# Reading a nanobody interface with a CdiI domain protein

The starting design is a 123-residue nanobody (VHH) directed at a CdiI immunity protein domain-containing protein from Curtobacterium.

Starting nanobody: QVQLQESGGGLVQAGGSLRLSCTTSGFTFGMKAISWFRQAPGEEREFVGAISIKGGSTDYADSVKGRFTISRDNAKNTFYLQMNSLKTEDTAVYYCAAAFHPRIDDPELYSYWGQGTQVTVSS

Target: MTGLTEIGYENYSEAIPLLGGFLENLYQYWWDDYSSVADYVDFYIDGLSREELAGMSKEFVSLGADGAEGREVDAFLRRMNANYRLGSGSGRALLREVGKRVKELADGAVPKVFD

A model of the two together, with the target as the first chain:
């Protein structure tokens, strides 16, 4: 809860340097280039070590987003300059999908290859 | 957050050559490419070329193909734009920019830019 209310693009590097880097680089209209945010995760993490992926997964858990209200998650994502397709509960759904995919990759899943 | 600084601009005669440098520092986690753009007075920023971080592949605008080459130093924190056979229409402020996304030729999607270096090609 505290992390969601205080973290943004100006200060994320102390608490969520890896996840924050990903979130601030959710560029406008990424959903036209990728079928899901999980596919964009696979693109973004190309070249990262397993240790870095595990660190990114731990950062996601530290946010405590599952216990937060949807509007708090959306406000956090806005402070991170994250772009996503708006809709009821969409920020929470986005973060869950990101966290799930990062954990799968940290556990040895093979990322999709992009040109 | 990544920081970028261009250098090497100046005045050169048409037909001449010039090499620009782009030095990167700070946070580079997830950086996918370094791109070069240019902007002449009264014009929009125009894509010049890019080099991918992984694999070092390059891509160029049609207007500069065969004349411009992008490369990276051994320390991997400096990128070069070698400009040969320069023409007066190459006169512009040249910018390097860091891509964390795949749309390397769209300047509106970049958040990380150098301050620019002036290149002036005289006839």
């Amino acid at each position: 809860m505290t992390g969601l209310t205080e973290i943004g693009y100006e200060n994320y590097s102390e608490a969520i340097p890896l996840l924050g880097g990903f979130l601030e680089n959710l560029y406008q209209y990424w959903w036209d280039d990728y079928s899901s945010v999980a596919d964009y995760v696979d693109f973004y993490i190309d070249g990262l070590s397993r240790e870095e992926l595990a660190g990114m997964s731990k950062e996601f858990v530290s946010l405590g987003a599952d216990g937060a209200e949807g509007r708090e998650v959306d406000a956090f994502l806005r402070r991170m300059n994250a772009n996503y397709r708006l809709g009821s509960g969409s920020g929470r759904a986005l973060l869950r999908e990101v966290g799930k995919r990062v954990k799968e990759l940290a556990d040895g899943a093979v990322p999709k290859v992009f040109d | 957050q990544v920081q970028l600084q261009e250098s090497g601009g100046g005045l050169v005669q048409a037909g001449g050559s010039l090499r620009l440098s782009c030095t990167t520092s700070g946070f580079t986690f997830g950086m996918k490419a370094i791109s070069w753009f240019r902007q002449a007075p009264g014009e929009e920023r125009e894509f010049v070329g890019a080099i991918s971080i992984k694999g070092g592949s390059t891509d160029y605008a049609d207007s500069v193909k065969g004349r411009f080459t992008i490369s990276r130093d051994n320390a991997k924190n400096t990128f070069y734009l070698q400009m040969n056979s320069l023409k007066t229409e190459d006169t512009a402020v040249y910018y390097c920019a860091a891509a964390f996304h795949p749309r390397i030729d769209d300047p509106e999607l970049y958040s990380y830019w150098g301050q620019g270096t002036q290149v002036t090609v005289s006839s």

Numbering runs sequentially along each chain and follows no antibody scheme. All structures here are predictions, and every binding outcome is computed from them rather than measured.

In CDR1, the nanobody's F29 rests against target L18, Y44, L48 and E52, while its K32 lies along target F43 and Y44 and hydrogen-bonds to their backbone. In CDR2, K54 forms a salt bridge with target D46.

In CDR3, H101, P102, R103 and L109 gather around target Y27, and R103 also pairs with target D33. Binder F100 meets target N25 and Y40, and binder Y112 hydrogen-bonds to target E24. Framework residue Q1 reaches the backbone of target Y9.

Each step is compared with the baseline, meaning the best design up to that point.

## Step 1: L109H

Q: What happens when L109H places a histidine in CDR3?

A: The substitution is predicted to weaken binding and is dropped. Leucine lies against target Y27, and the more polar histidine may suit that aromatic surface less well. The variant has no reliable pose in which to check this.

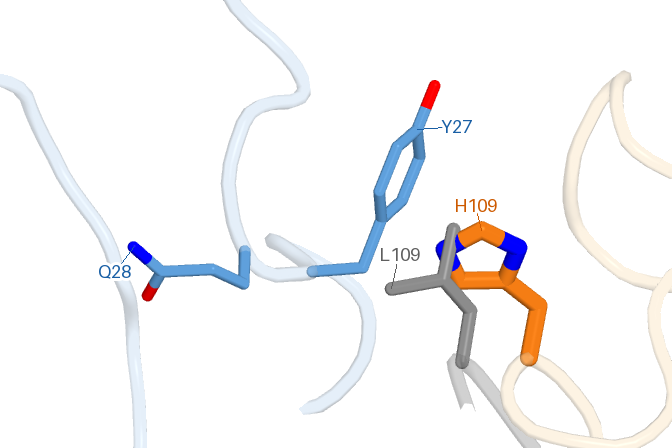
L109H near target Y27 and Q28, with the old side chain in gray, the new one in orange and target residues in blue. Each close-up shows one of several predicted models, with close polar atoms joined by dashes; the text goes by what most predictions agree on, which may be fewer bonds.

## Step 2: G30H

Q: How does G30H, which adds a ring to CDR1, compare with the baseline?

A: Weaker binding is predicted, so glycine stays. Binder G30 only grazes target Y44. Histidine may be too bulky or polar for this spot, though the variant cannot be placed with confidence.

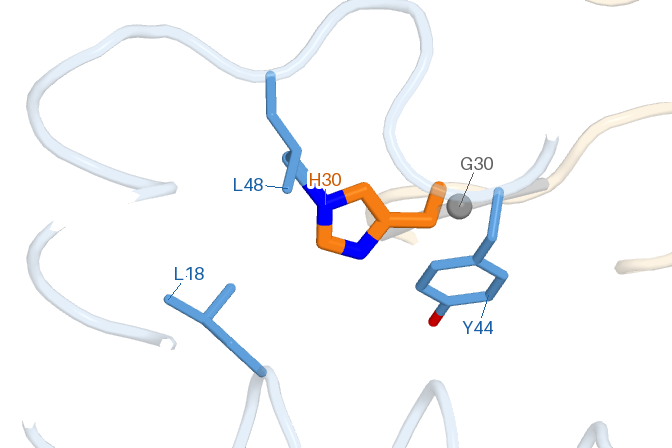
G30H beside target L18, Y44 and L48.

## Step 3: P102E

Q: What is the effect of P102E in CDR3?

A: It is predicted to weaken binding greatly, and proline is retained. That proline nestles among target Y27, Y34 and F43. The variant's pose is uncertain, but glutamate probably loosens the loop while bringing a charge into an aromatic patch.

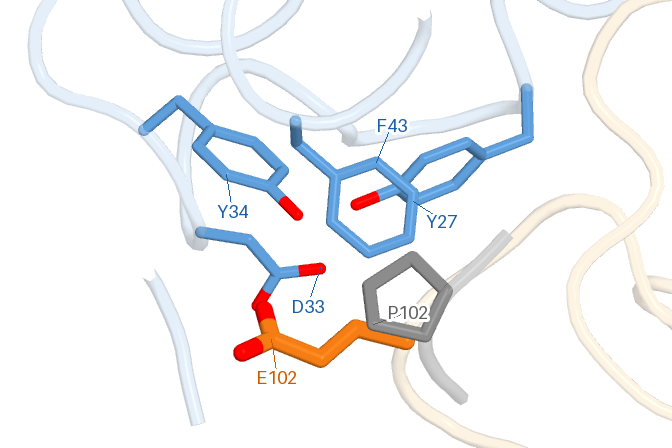
P102E overlaid on the baseline pose, with target Y27, D33, Y34 and F43.

## Step 4: R103L

Q: R103L exchanges a charged CDR3 residue for a hydrophobic one. What follows?

A: Predicted binding falls sharply, and the baseline stands. Arginine both leans on target Y27 and forms a salt bridge with target D33. Leucine cannot pair with an acid, a likely cause of the loss, although no dependable pose emerges.

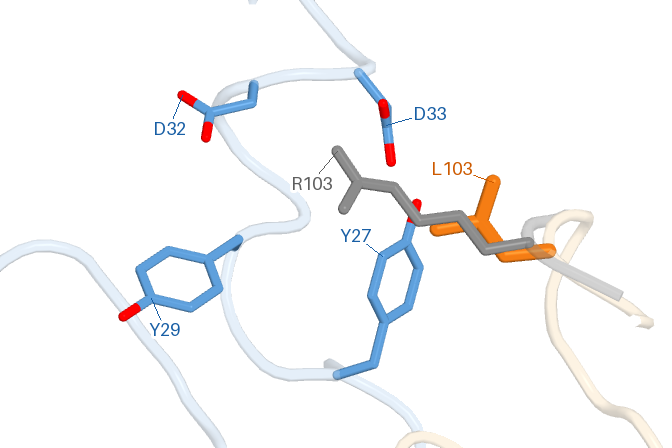
R103L with target Y27, Y29, D32 and D33.

## Step 5: F29L+K32W

Q: How does CDR1 respond to F29L+K32W?

A: The pair is predicted to weaken binding severely and is set aside. Leucine offers less surface than phenylalanine to target L18, Y44 and L48, and tryptophan lacks the amino group that lets lysine bond to the target backbone. The new contacts are unresolved, and either substitution could be responsible.

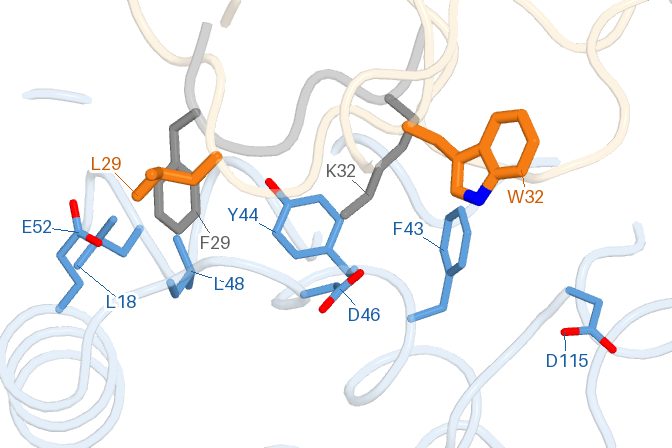
F29L+K32W among target L18, F43, Y44, D46, L48 and E52.

## Step 6: F29R

Q: What does a positive charge in CDR1, through F29R, do?

A: Much weaker binding is predicted, leaving the baseline unchanged. Binder F29 occupies a largely hydrophobic patch formed by target L18, Y44 and L48. Burying arginine there is presumably costly, even with target E52 nearby, and the variant finds no convincing pose.

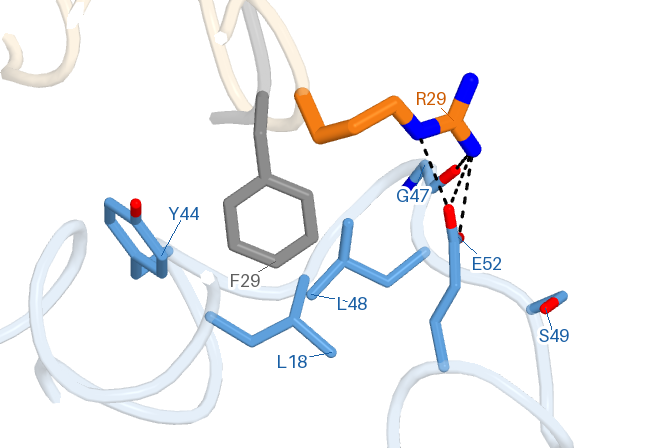
F29R near target L18, Y44, L48 and E52.

## Step 7: F29A+M31L

Q: Where does the CDR1 pair F29A+M31L rank?

A: It falls far below the baseline in predicted binding and is discarded. Alanine removes the ring that covers target L18, Y44 and L48, whereas binder M31 has no lasting target contact. Lost packing or an altered loop shape could be at work, but the pose is uncertain and neither substitution is tested alone.

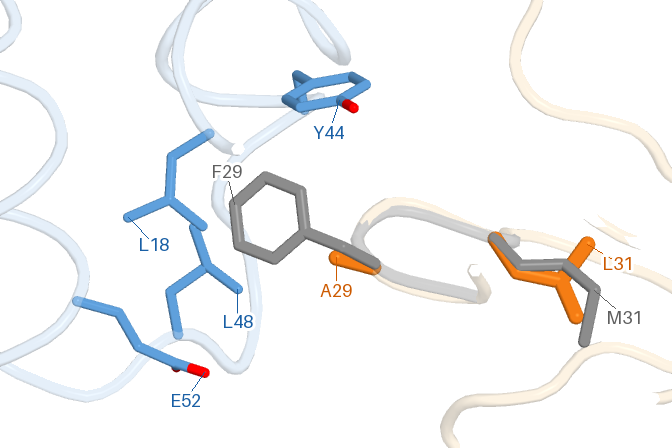
F29A+M31L superimposed on the baseline pose, with target L18, Y44, L48 and E52.

## Step 8: F29E

Q: What comes of F29E, which puts a negative charge in CDR1?

A: This is predicted to weaken binding substantially, so it is not kept. No trustworthy pose results. In phenylalanine's place, glutamate would face the target's hydrophobic L18 and L48 and its like-charged E52, a plausible mismatch.

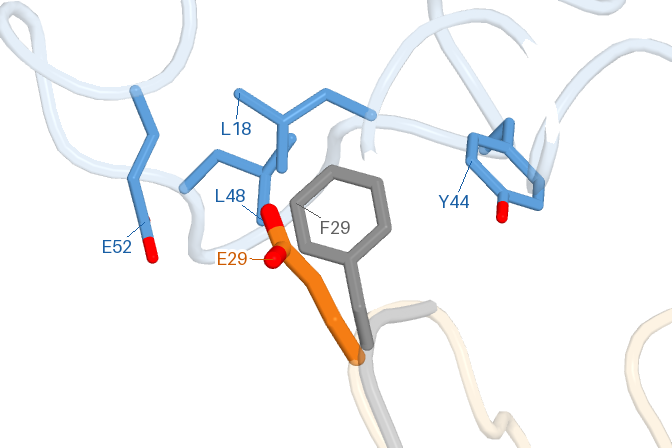
F29E laid over the baseline pose, beside target L18, Y44, L48 and E52.

## Step 9: K32P+Y112A

Q: K32P+Y112A alters CDR1 and CDR3 together. What is the result?

A: A large loss of binding is predicted, and both are dropped. Proline cannot donate lysine's hydrogen bonds to the backbone of target F43 and Y44, and alanine lacks the hydroxyl that tyrosine can offer target E24. Either loss could matter, and the variant's placement remains unclear.

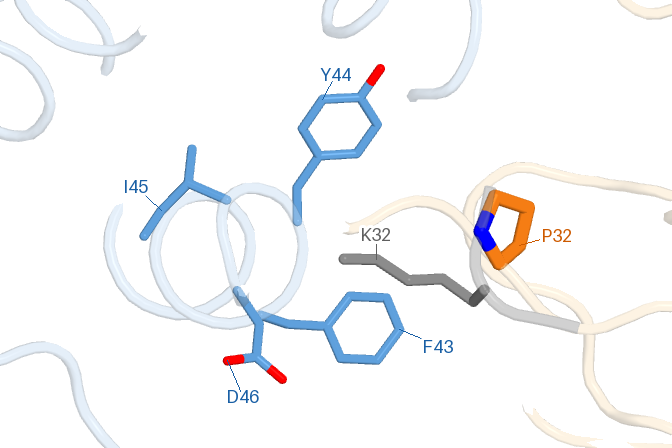
K32P overlaid on the baseline pose, with target F43, Y44, I45 and D46.

## Step 10: G30A

Q: What difference does a methyl group make when G30A adds it to CDR1?

A: It is predicted to strengthen binding, and G30A joins the baseline. Alanine packs against target Y44, which glycine only brushes. Elsewhere, binder Y112 settles against target E24 and N25 and gains a hydrogen bond to the latter, while binder K54 loses its packing with target D46 but keeps the salt bridge. A methyl may fill a space too small for histidine, and may also steady the loop.

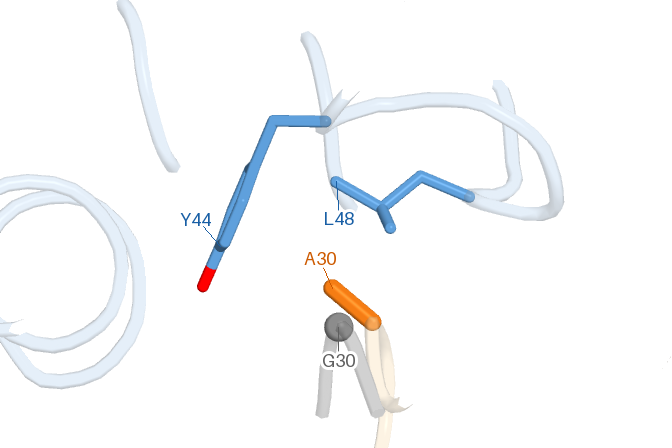
G30A next to target Y44 and L48.

## Step 11: K32F

Q: How does the design fare with K32F in CDR1?

A: Binding is predicted to weaken sharply, so lysine remains. Lysine combines packing against target F43 and Y44 with hydrogen bonds to their backbone, and phenylalanine could supply only the packing. Although the variant has no reliable pose, this single substitution suggests that lysine's flexible reach and charged tip matter.

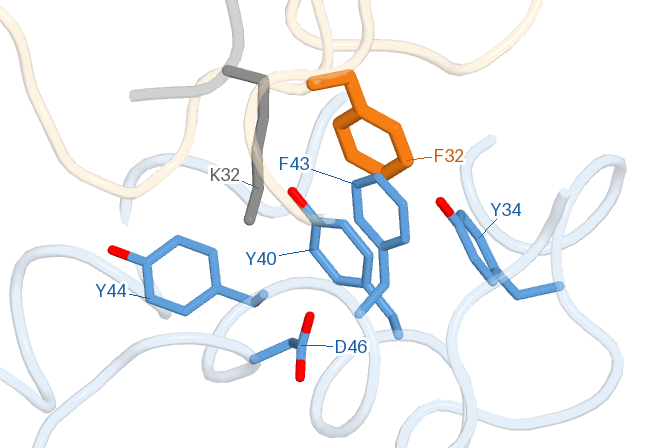
K32F with target Y34, Y40, F43, Y44 and D46.

## Step 12: F29A+S111K

Q: What happens with F29A+S111K, spanning CDR1 and CDR3?

A: Together they are predicted to strengthen binding, and both are carried forward. Binder S111 has no persistent contact, but K111 lies against target E24 and hydrogen-bonds to the backbone of target E24 and N81. Binder F29 rests on target L18 and L48 in the outgoing baseline, while A29 merely skims target D46, G47, L48 and E52.

The lysine's new contacts may outweigh the lost ring, though neither substitution is isolated. Compared with step 7, F29A has both a different partner and an alanine next door.

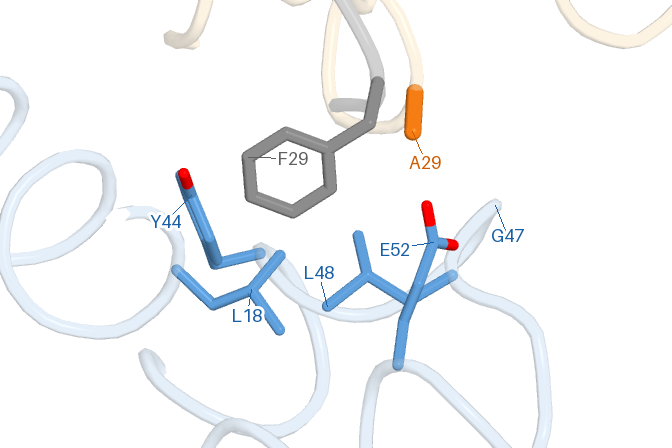
F29A near target L18, Y44, G47, L48 and E52.

## Step 13: K54N

Q: What is the consequence of removing a CDR2 charge with K54N?

A: Predicted binding is essentially unchanged, and the baseline keeps lysine. The salt bridge to target D46 becomes a hydrogen bond from asparagine, suggesting that a neutral polar partner serves about as well here.

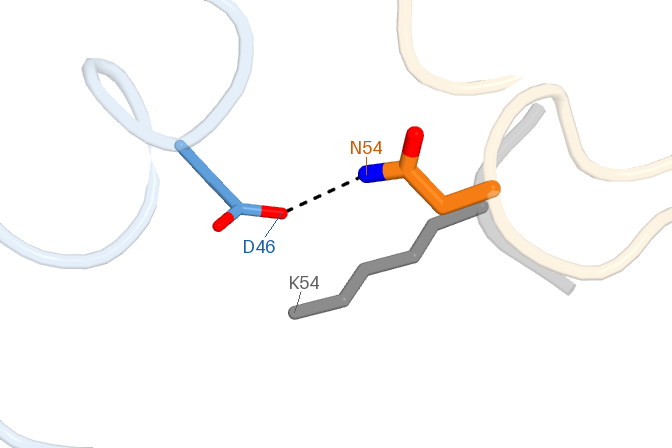
K54N beside target D46.

## Step 14: D105Y

Q: D105Y replaces an acid in CDR3 with an aromatic residue. How does it compare?

A: Stronger binding is predicted, so D105Y enters the baseline. Neither residue holds a steady contact with the target, although binder Q1 gains a hydrogen bond to target Y12 elsewhere. The local contacts do not explain the gain. A shift in loop behavior, or less negative charge near an acidic target, might contribute.

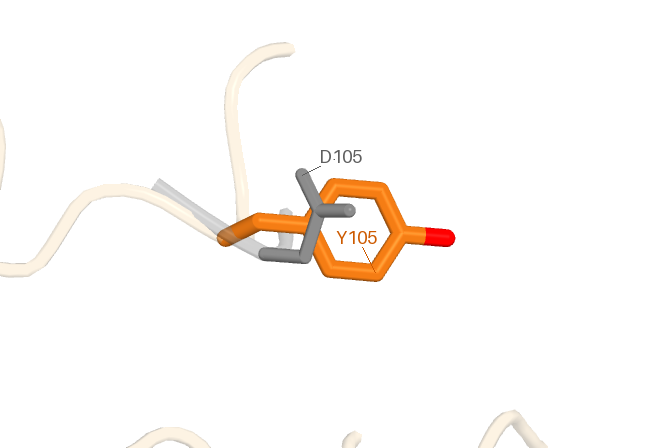
D105Y, with no target residue close enough to be drawn.

## Step 15: G55D

Q: What does G55D in CDR2 change?

A: It leaves predicted binding about the same and is not adopted. Neither glycine nor aspartate engages the target consistently. The hydrogen bond from binder Q1 to target Y12 disappears, which hints that this bond contributes little.

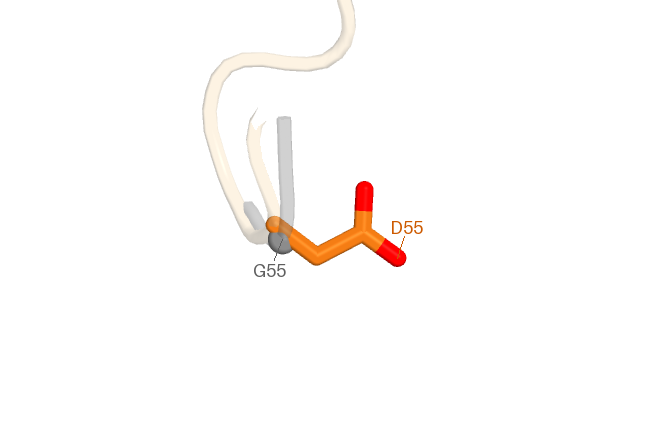
G55D, with no target residue near enough to show.

## Step 16: A30G+K111E

Q: A30G+K111E restores a CDR1 glycine and reverses a CDR3 charge. What results?

A: The combination is predicted to weaken binding greatly and is rejected. The nanobody adopts a different pose, in which its position 30 no longer packs against target Y44 and its position 111 loses target E24 and N81. Glutamate cannot donate lysine's hydrogen bonds and may be repelled by target E24, but each substitution's share is unknown.

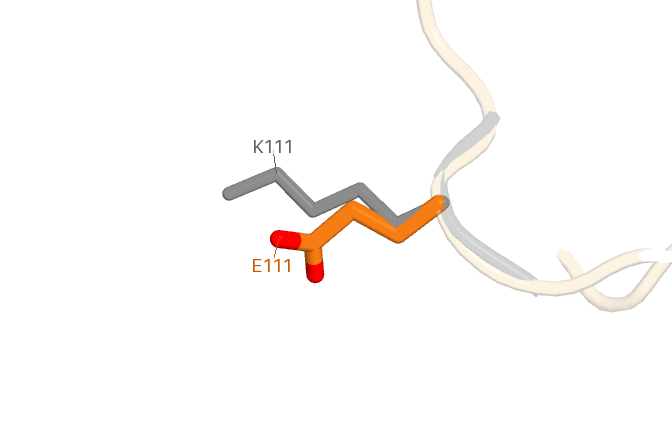
K111E with the old binder laid onto the new pose and no target residue close enough to draw.

## Step 17: F100I+H101E

Q: How do the neighboring CDR3 substitutions F100I+H101E perform?

A: Modelled binding drops steeply, and the baseline holds. Binder F100 sits against target N25 and Y44, and binder H101 against target Y27 and Y40. Flat rings probably suit this tyrosine-rich surface better than a branched chain and an acid. The pose is unresolved, and the two effects cannot be separated.

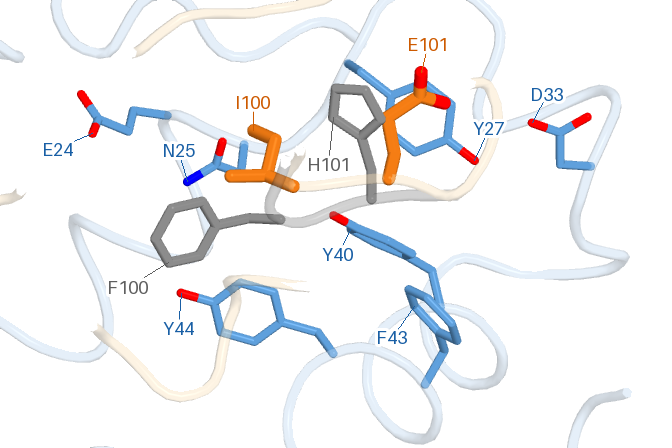
F100I+H101E superimposed on the baseline pose, with target residues including N25, Y27, Y40 and Y44.

## Step 18: A30V+F100T

Q: What is the effect of A30V+F100T, which puts branched side chains in CDR1 and CDR3?

A: The pair is predicted to weaken binding considerably, so neither is kept. Binder V30 still meets target Y44 and also reaches target L48. Binder T100 stays against target N25 and hydrogen-bonds to it, but loses target Y44. Farther away, binder K111 loses its packing with target E24 and its bond to target N81, and binder Q1 releases target Y12. The missing ring or crowding by valine could be unsettling the wider interface.

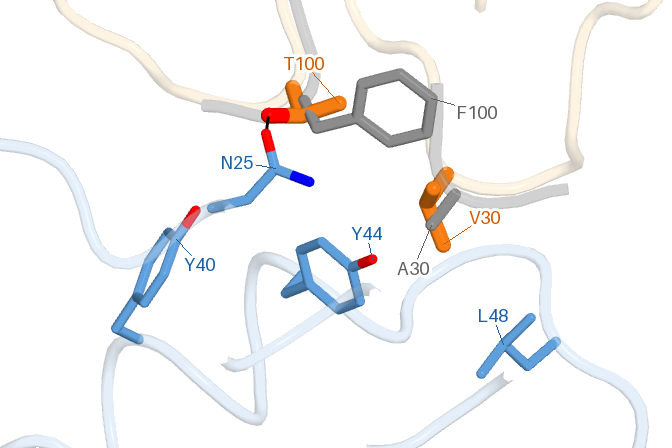
A30V+F100T with target N25, Y40, Y44 and L48.

## The highest-ranked design

The best design carries F29A+G30A+D105Y+S111K, from steps 10, 12 and 14. It is predicted to bind far more strongly than the start, and its interface is modelled with confidence.

Final nanobody: QVQLQESGGGLVQAGGSLRLSCTTSGFTAAMKAISWFRQAPGEEREFVGAISIKGGSTDYADSVKGRFTISRDNAKNTFYLQMNSLKTEDTAVYYCAAAFHPRIYDPELYKYWGQGTQVTVSS

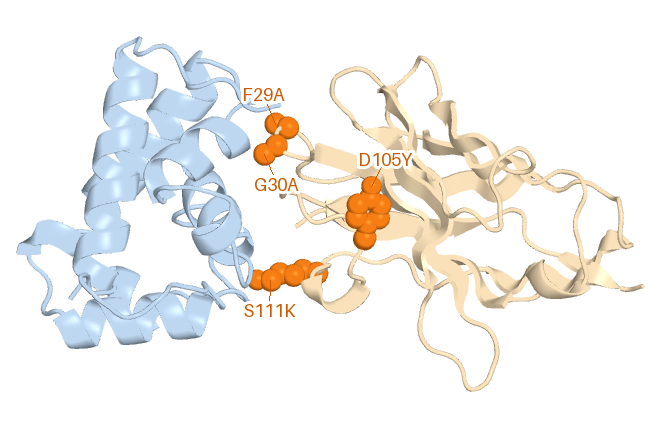
The whole final complex, with the target in pale blue, the binder in pale orange and side chains that differ from the start as orange spheres.

## What this target wants from a binder

The predictions favor close packing on the target's aromatic residues, supported by polar anchors. In CDR3, this means rings at binder F100 and H101, a proline at 102 among target Y27, Y34 and F43, and an arginine at 103 for target D33. Leucine is preferred to histidine at binder 109. The best design also offers hydrogen-bond donors, K111 and Y112, to the region around target E24, though these positions, like 100 and 101, are varied only in pairs.

In CDR1, the predictions favor a small alanine at 30 against target Y44 and a lysine at 32 that reaches the target backbone. Binder position 29 can be alanine alongside A30 and K111, and in the final complex binder F27 covers target L18. Binder positions 54 and 55 tolerate the polar replacements tried, while tyrosine outranks aspartate at 105 without a steady contact.

The changes to avoid, by the same predictions, are a charge at binder 29, histidine at 30, glutamate at 102, and the loss of K32 or R103. Paired substitutions also caution against an acid at 111 or giving up the ring at 100, even when a new hydrogen bond appears in its place.